Mutations in a minibinder against a bacterial transcriptional activator domain-containing protein

The target is a bacterial transcriptional activator domain-containing protein.

Target sequence: MTRALEKGRVLLDSLPYPERPDNHFVVDPDKFDFYAMDCYRLIGDDSLAEMHATEIIRKTTAPDGTSQSPMRTAEATLTLAVVEARRGDLDQSLVYADQALAIDRRSRPSLLLIGTELDGELRQRYPRDSLATEFRQSLVAATA

Starting binder sequence: SMTIEEFEELFREFAEGATSPKVISALHVVFRKMLFDSGVATEDDFRRLDEAYREAMEEFRRNN

In silico complex, binder last:
Amino acid sequence: MTRALEKGRVLLDSLPYPERPDNHFVVDPDKFDFYAMDCYRLIGDDSLAEMHATEIIRKTTAPDGTSQSPMRTAEATLTLAVVEARRGDLDQSLVYADQALAIDRRSRPSLLLIGTELDGELRQRYPRDSLATEFRQSLVAATA
Amino acid sequence: SMTIEEFEELFREFAEGATSPKVISALHVVFRKMLFDSGVATEDDFRRLDEAYREAMEEFRRNN
Repeated sequence: MTRALEKGRVLLDSLPYPERPDNHFVVDPDKFDFYAMDCYRLIGDDSLAEMHATEIIRKTTAPDGTSQSPMRTAEATLTLAVVEARRGDLDQSLVYADQALAIDRRSRPSLLLIGTELDGELRQRYPRDSLATEFRQSLVAATA
Repeated sequence: SMTIEEFEELFREFAEGATSPKVISALHVVFRKMLFDSGVATEDDFRRLDEAYREAMEEFRRNN
């Protein structure tokens, strides 16, 4: 995975920015690290997922603490919540979850995607903890 | 920017480096997200990616 992602990054960085003829997709090079975060989270490389998520939060958070890209910041923060849930730190996981839902209050397919992943991790790992299992209600309320 | 053909080739390149079916499945999810995020992907673009995914999984099983 990591070698393939580095090859993809080099390829994307080397492409010119042509005008958009028919059937062309623009992959924003700044988004490559964001998609790398998604890959590492999905395959369970928590160290690399955390590293990428932390960098995205740093890049998207202004000095006054506001996000310049709320969707990216929220998704990265939810990724940290997934990492902490896997790591056994439920309290920190739920802190990140609450922060992510507070940053972006809009219903977004990708935010719901990561939130559903977190709900699955929480139910699997903490099935008897009411705060963990109640996260689904918060996710539904935030994305409705 | 890239054509759908270049996008499919990139997917196949990443999938060839995969060490498990879980990696190929993760790549599929992420590449579908890239198509969705583009705002210009057609149903045919998604179908082509899904076919590339199925081919990559078959290739992986043949070699492992």

All structures and binding outcomes described here are computed predictions, and none has been measured experimentally.

The first candidate, K33→R in binder helix 2, is expected to enhance affinity greatly. Lysine lies against target Y35 and forms salt bridges with target D38 and E75, whereas arginine only grazes Y35. The binder shifts, bringing its F14 against target C39, Y40 and I43 while its S1 and I4 lose contacts with target H24 to V26. The benefit may come from this new seating rather than from arginine's own contacts. This candidate becomes the template, the design on which further mutations are made.

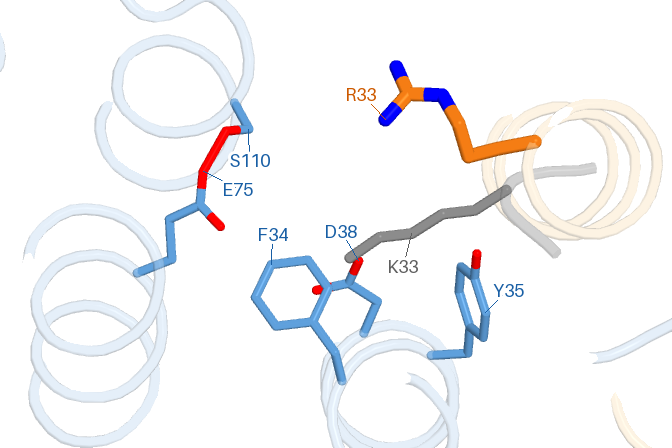
K33→R near target Y35, D38 and E75, with the old side chain in gray, the new one in orange and target residues in blue. The close-ups each come from a single predicted structure, whose polar contacts are dashed; the text goes by what most predictions agree on, which may be fewer bonds.

L10→D/E13→S, in helix 1, is expected to reduce affinity sharply. In the template, L10 rests against target G8 and L12, and E13 touches target A4 and forms a salt bridge with target K7. The candidate cannot be placed reliably on the target. Putting a charge at a hydrophobic contact and removing an ion pair are both plausible causes.

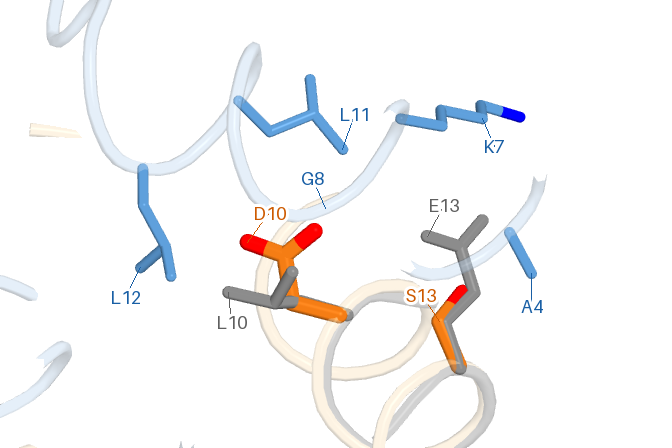
L10→D/E13→S overlaid on the template's pose, near target A4, K7, G8 and L12.

For L27→M/R33→Y, both in helix 2, a large reduction in affinity is expected. L27 meets target C39, L42 and I43, but methionine keeps only L42, and binder V30 also loses target C39. Tyrosine, like arginine, just brushes target Y35. Branched leucine may fill this hydrophobic patch better than a flexible methionine, although either mutation could be responsible.

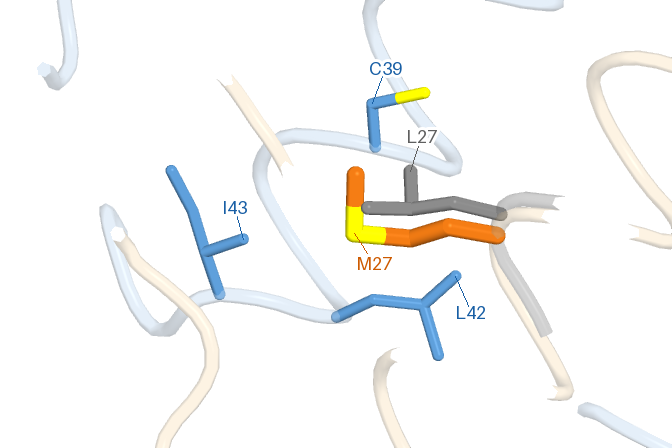
L27→M beside target C39, L42 and I43.

F14→V, in helix 1, is expected to lower affinity substantially. Phenylalanine spans target L12, C39, Y40 and I43, while the much smaller valine reaches only target A4. The binder moves, gaining contacts through its N-terminus and K22, but its V23 and L27 separate from target L42, and L27 also leaves target C39. The ring thus appears to help hold both binder helices in place.

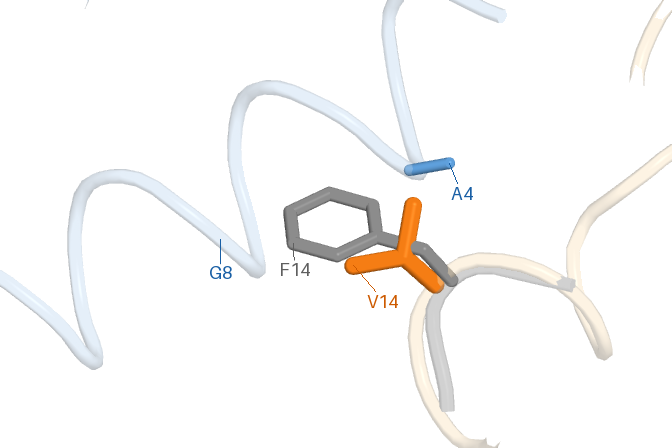
F14→V near target A4 and G8, with the template overlaid on the candidate's pose.

With V23→I/V40→L, affinity is expected to rise. In helix 2, isoleucine retains valine's contact with target L42. In the loop beyond that helix, V40 only skims target F25, whereas leucine settles against target V26. Slightly larger hydrophobic side chains may fill these sites more fully, though their separate contributions are unknown. Both mutations enter the template.

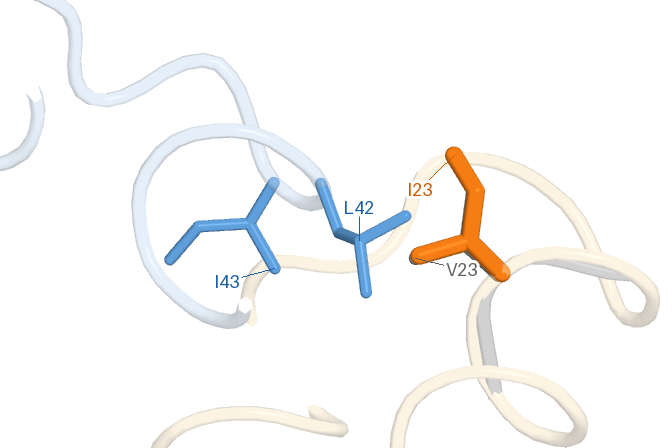
V23→I beside target L42 and I43, with the preceding template overlaid on the candidate's pose.

F14→L is expected to weaken affinity markedly. The ring's contacts with target C39, Y40 and I43 disappear, and leucine finds no consistent partner. Binder I23 and L27 also lose target L42. Together with the valine result, this suggests that hydrophobicity alone is insufficient and that the site needs the reach and flat face of the ring.

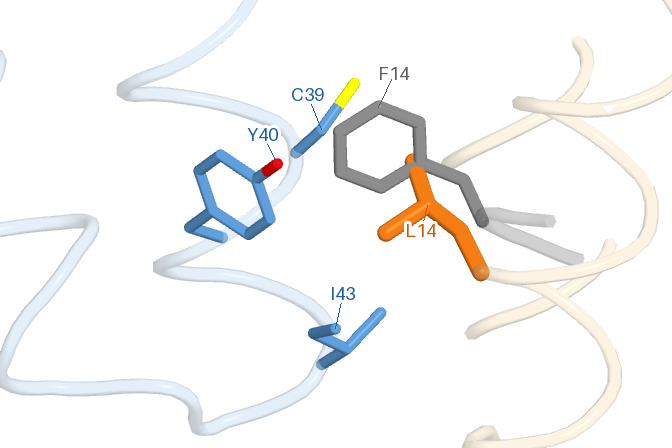
F14→L beside target C39, Y40 and I43.

A steep drop in affinity is expected from T3→I, in the binder's N-terminal loop. Threonine makes only glancing contact with target N23 and H24, yet the isoleucine candidate has no dependable binding pose. Such light contacts do not explain the result. A threonine just before a helix often caps it through its hydroxyl, so the loss of a cap is one possibility.

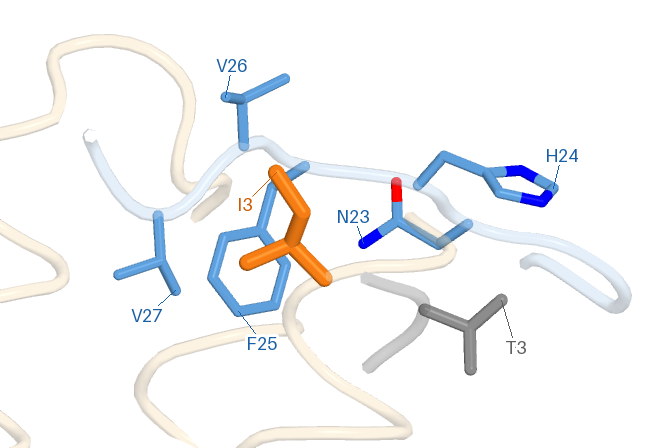
T3→I overlaid on the template's pose, near target N23, H24 and F25.

E5→K/F14→Y, in helix 1, is also expected to reduce affinity greatly. E5 has no persistent target contact, F14 sits against target C39, Y40 and I43, and the candidate's placement is uncertain. Tyrosine adds a polar hydroxyl at a largely hydrophobic site, while lysine puts a positive charge near the start of a helix, where it is generally unfavorable. Either could contribute.

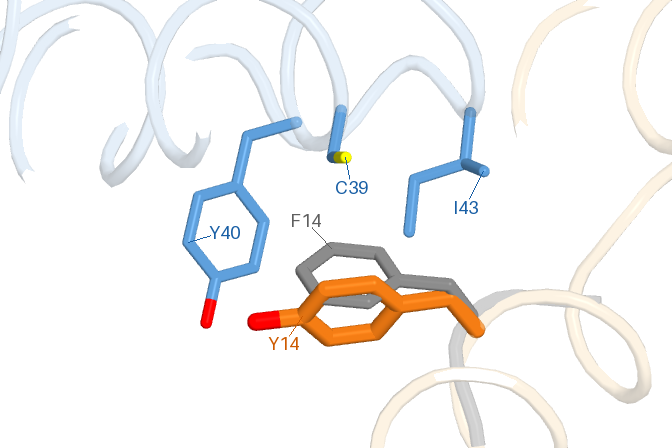
F14→Y overlaid on the template's pose, beside target C39, Y40 and I43.

M2→S, in the N-terminal loop, is expected to cut affinity severely. M2 forms a backbone-to-backbone hydrogen bond with target F25, and with serine no reliable complex emerges. Serine has the same backbone groups, so the hydrogen bond alone does not account for the effect. Methionine's long nonpolar side chain may help position this segment against the target loop.

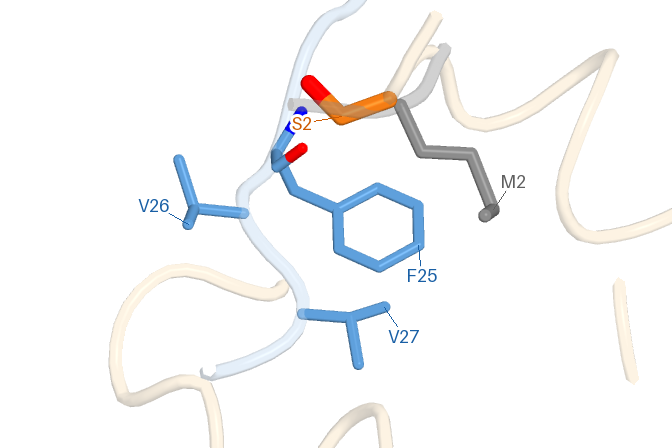
M2→S overlaid on the template's pose, near target F25, V26 and V27.

G17→F/M34→I is expected to leave affinity about the same. In helix 1, phenylalanine makes a fuller contact with target I43 than glycine does, and in helix 2, isoleucine preserves methionine's contact with target Y35. Binder L40, however, loses target V26. The mutations may each be tolerated or may offset one another, and neither is carried forward.

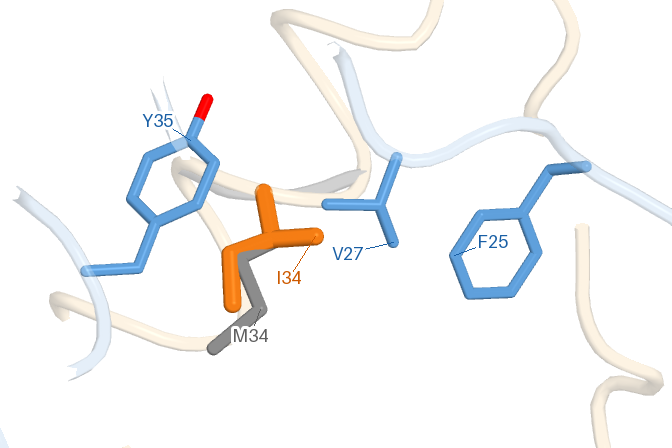
M34→I near target F25, V27 and Y35, with the template overlaid on the candidate's pose.

For F14→Y/G17→V, the expected effect is a large reduction in affinity. Tyrosine keeps target C39 and I43 but loses Y40, and binder V30 parts from target C39. Valine improves on glycine's faint contact with target I43. The hydroxyl may disturb the ring's fit, but valine, which has a low preference for helices, could share responsibility.

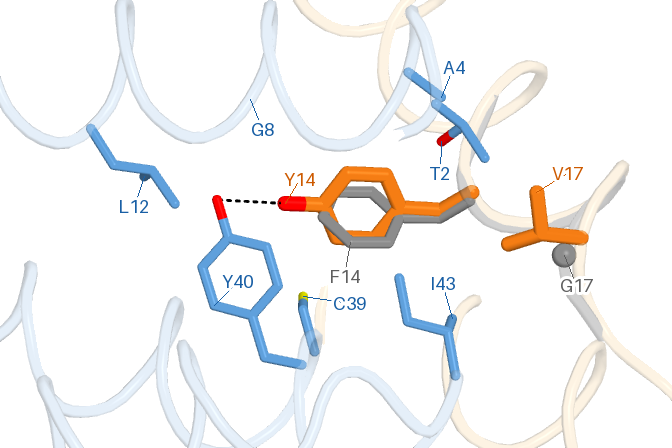
F14→Y/G17→V near target C39, Y40 and I43, with the template overlaid on the candidate's pose.

F7→L/F31→L is expected to diminish affinity considerably. F7 in helix 1 lies against target F25, and F31 in helix 2 against target C39. With leucine at both positions, the binder's location on the target is unresolved. Smaller side chains may leave gaps at the interface or between the binder's own helices, and it is unclear which ring matters more.

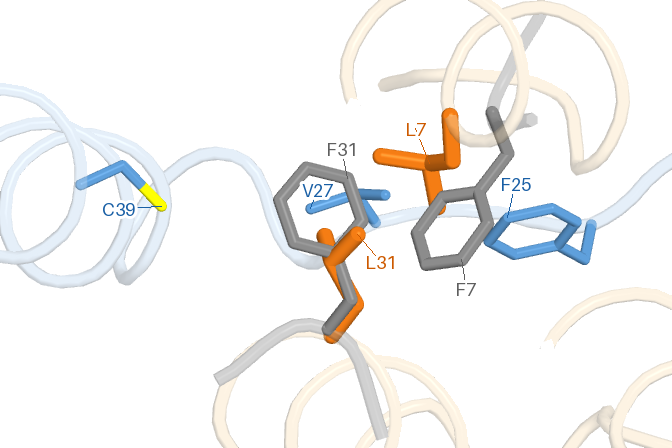
F7→L/F31→L overlaid on the template's pose, near target F25, V27 and C39.

G17→K/H28→F is expected to enhance affinity. Lysine lies against target I43, which glycine scarcely reaches, and binder L40 moves from target V26 to F25. Position 28, in helix 2, makes no lasting target contact as either residue. Lysine offers a long aliphatic stem and favors helices more than glycine does, but phenylalanine also reaches I43 from position 17 in a candidate with no expected gain, so that contact may not be the whole explanation. Both mutations join the template.

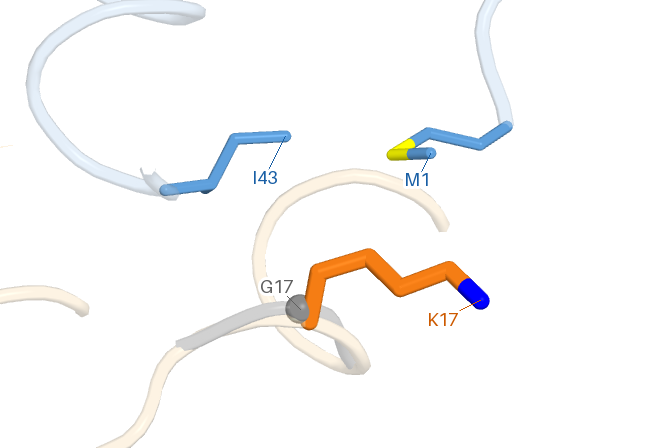
G17→K near target M1 and I43, with the preceding template overlaid on the candidate's pose.

T3→S/F14→Y is expected to reduce affinity strongly. Threonine rests against target H24, whereas serine only brushes N23 and H24, and binder L40 loses target F25. Tyrosine retains target C39, Y40 and I43 and adds L5, while binder E6 gains a salt bridge with target K7. These mixed changes do not readily explain so large a loss. Every candidate with Y14 fares poorly, which casts suspicion on the hydroxyl, but each also carries another mutation.

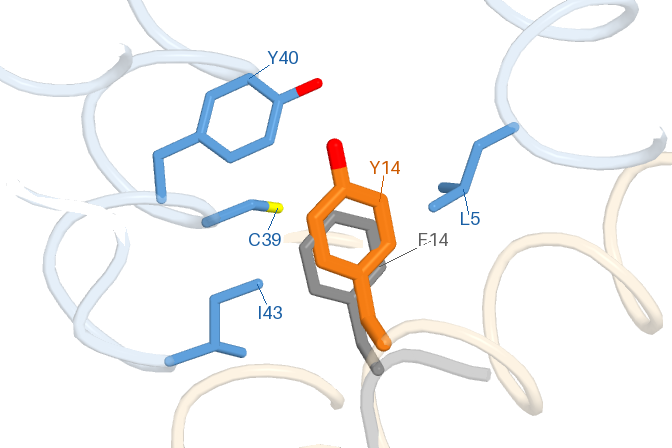
F14→Y beside target L5, C39, Y40 and I43.

Affinity is expected to fall sharply with M2→H/E5→N. In this template, M2 both touches target F25 and hydrogen-bonds to its backbone, while E5 grazes target N23. The candidate yields no trustworthy pose. As with serine, a more polar residue at position 2 may fail to seat the N-terminus, although the mutation at position 5 may also matter.

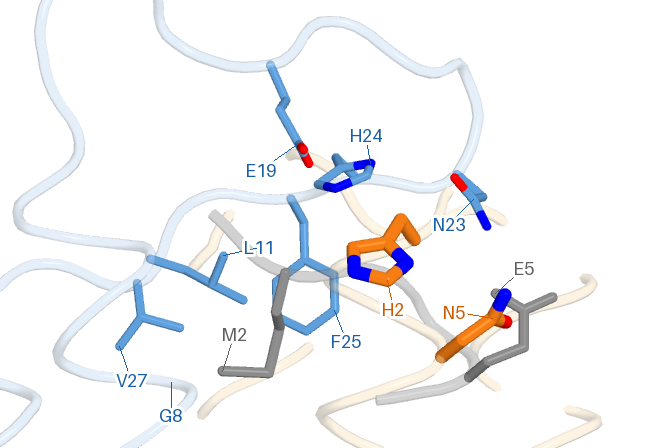
M2→H/E5→N overlaid on the template's pose, near target N23, H24, F25 and V27.

K17→R/V29→P is expected to make little difference to affinity. Arginine keeps the contact with target I43 and adds a salt bridge with target D45. Position 29 has no consistent target partner before or after, while binder M2 gains target V27 and binder V30 gains target D38. An exposed salt bridge may be worth little, or proline may offset it by straining helix 2. The template is unchanged.

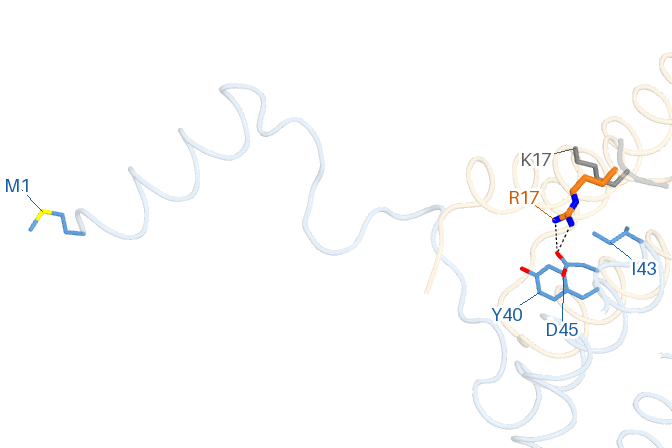
K17→R near target Y40, I43 and D45.

L35→W, in helix 2, is expected to reduce affinity. Tryptophan still meets target F25, as leucine does, but nearby binder D37 loses contact with target K31 and Y35. The bulkier side chain may push this part of the helix away from the target. The mutation is not retained.

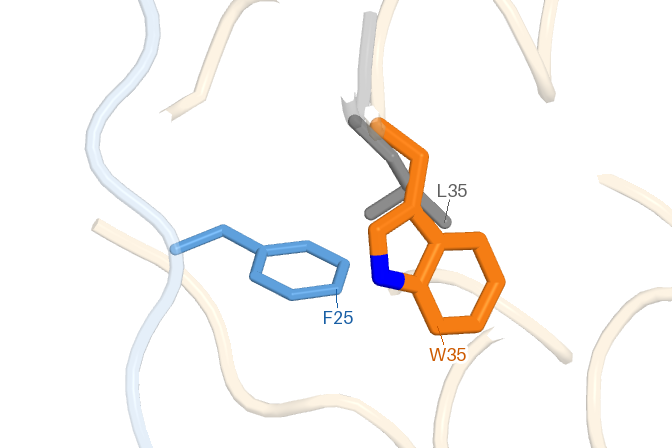
L35→W beside target F25.

The best design overall carries G17→K/V23→I/H28→F/K33→R/V40→L. Its interface is predicted with confidence, and its expected affinity is far higher than that of the starting binder.

Final binder sequence: SMTIEEFEELFREFAEKATSPKIISALFVVFRRMLFDSGLATEDDFRRLDEAYREAMEEFRRNN

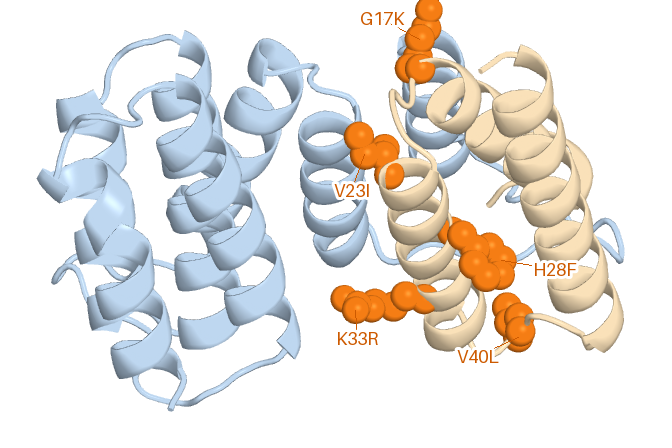
The final complex, with the target in pale blue, the binder in pale orange and side chains that differ from the start as orange spheres.

The predictions favor a binder that covers the target's helical surface from Y35 to I43 with closely fitting hydrophobic side chains. Phenylalanine at binder position 14, against target C39, Y40 and I43, has the clearest support. Binder I23, A26, L27, V30 and F31 complete the patch around target C39 and L42, and K17 lies along target I43. Binder V30, R33, M34 and D37 surround target Y35, with D37 hydrogen-bonding to it and forming a salt bridge with target K31. Arginine is strongly preferred to lysine at position 33, apparently for the pose it permits.

At the target loop from N23 to F25, the predictions favor methionine at binder position 2 and threonine at position 3, with the backbones of binder M2 and I4 hydrogen-bonded to target F25 and N23, respectively. Binder F7, L35, S38 and L40 gather around target F25. The mutations to avoid are smaller aliphatic residues at position 14, serine at position 2, isoleucine at position 3 and tryptophan at position 35. Tyrosine at position 14 and replacement of F7, L10, E13, L27 or F31 also look unfavorable, though that evidence comes only from paired mutations. Added contacts or salt bridges do not by themselves ensure higher predicted affinity.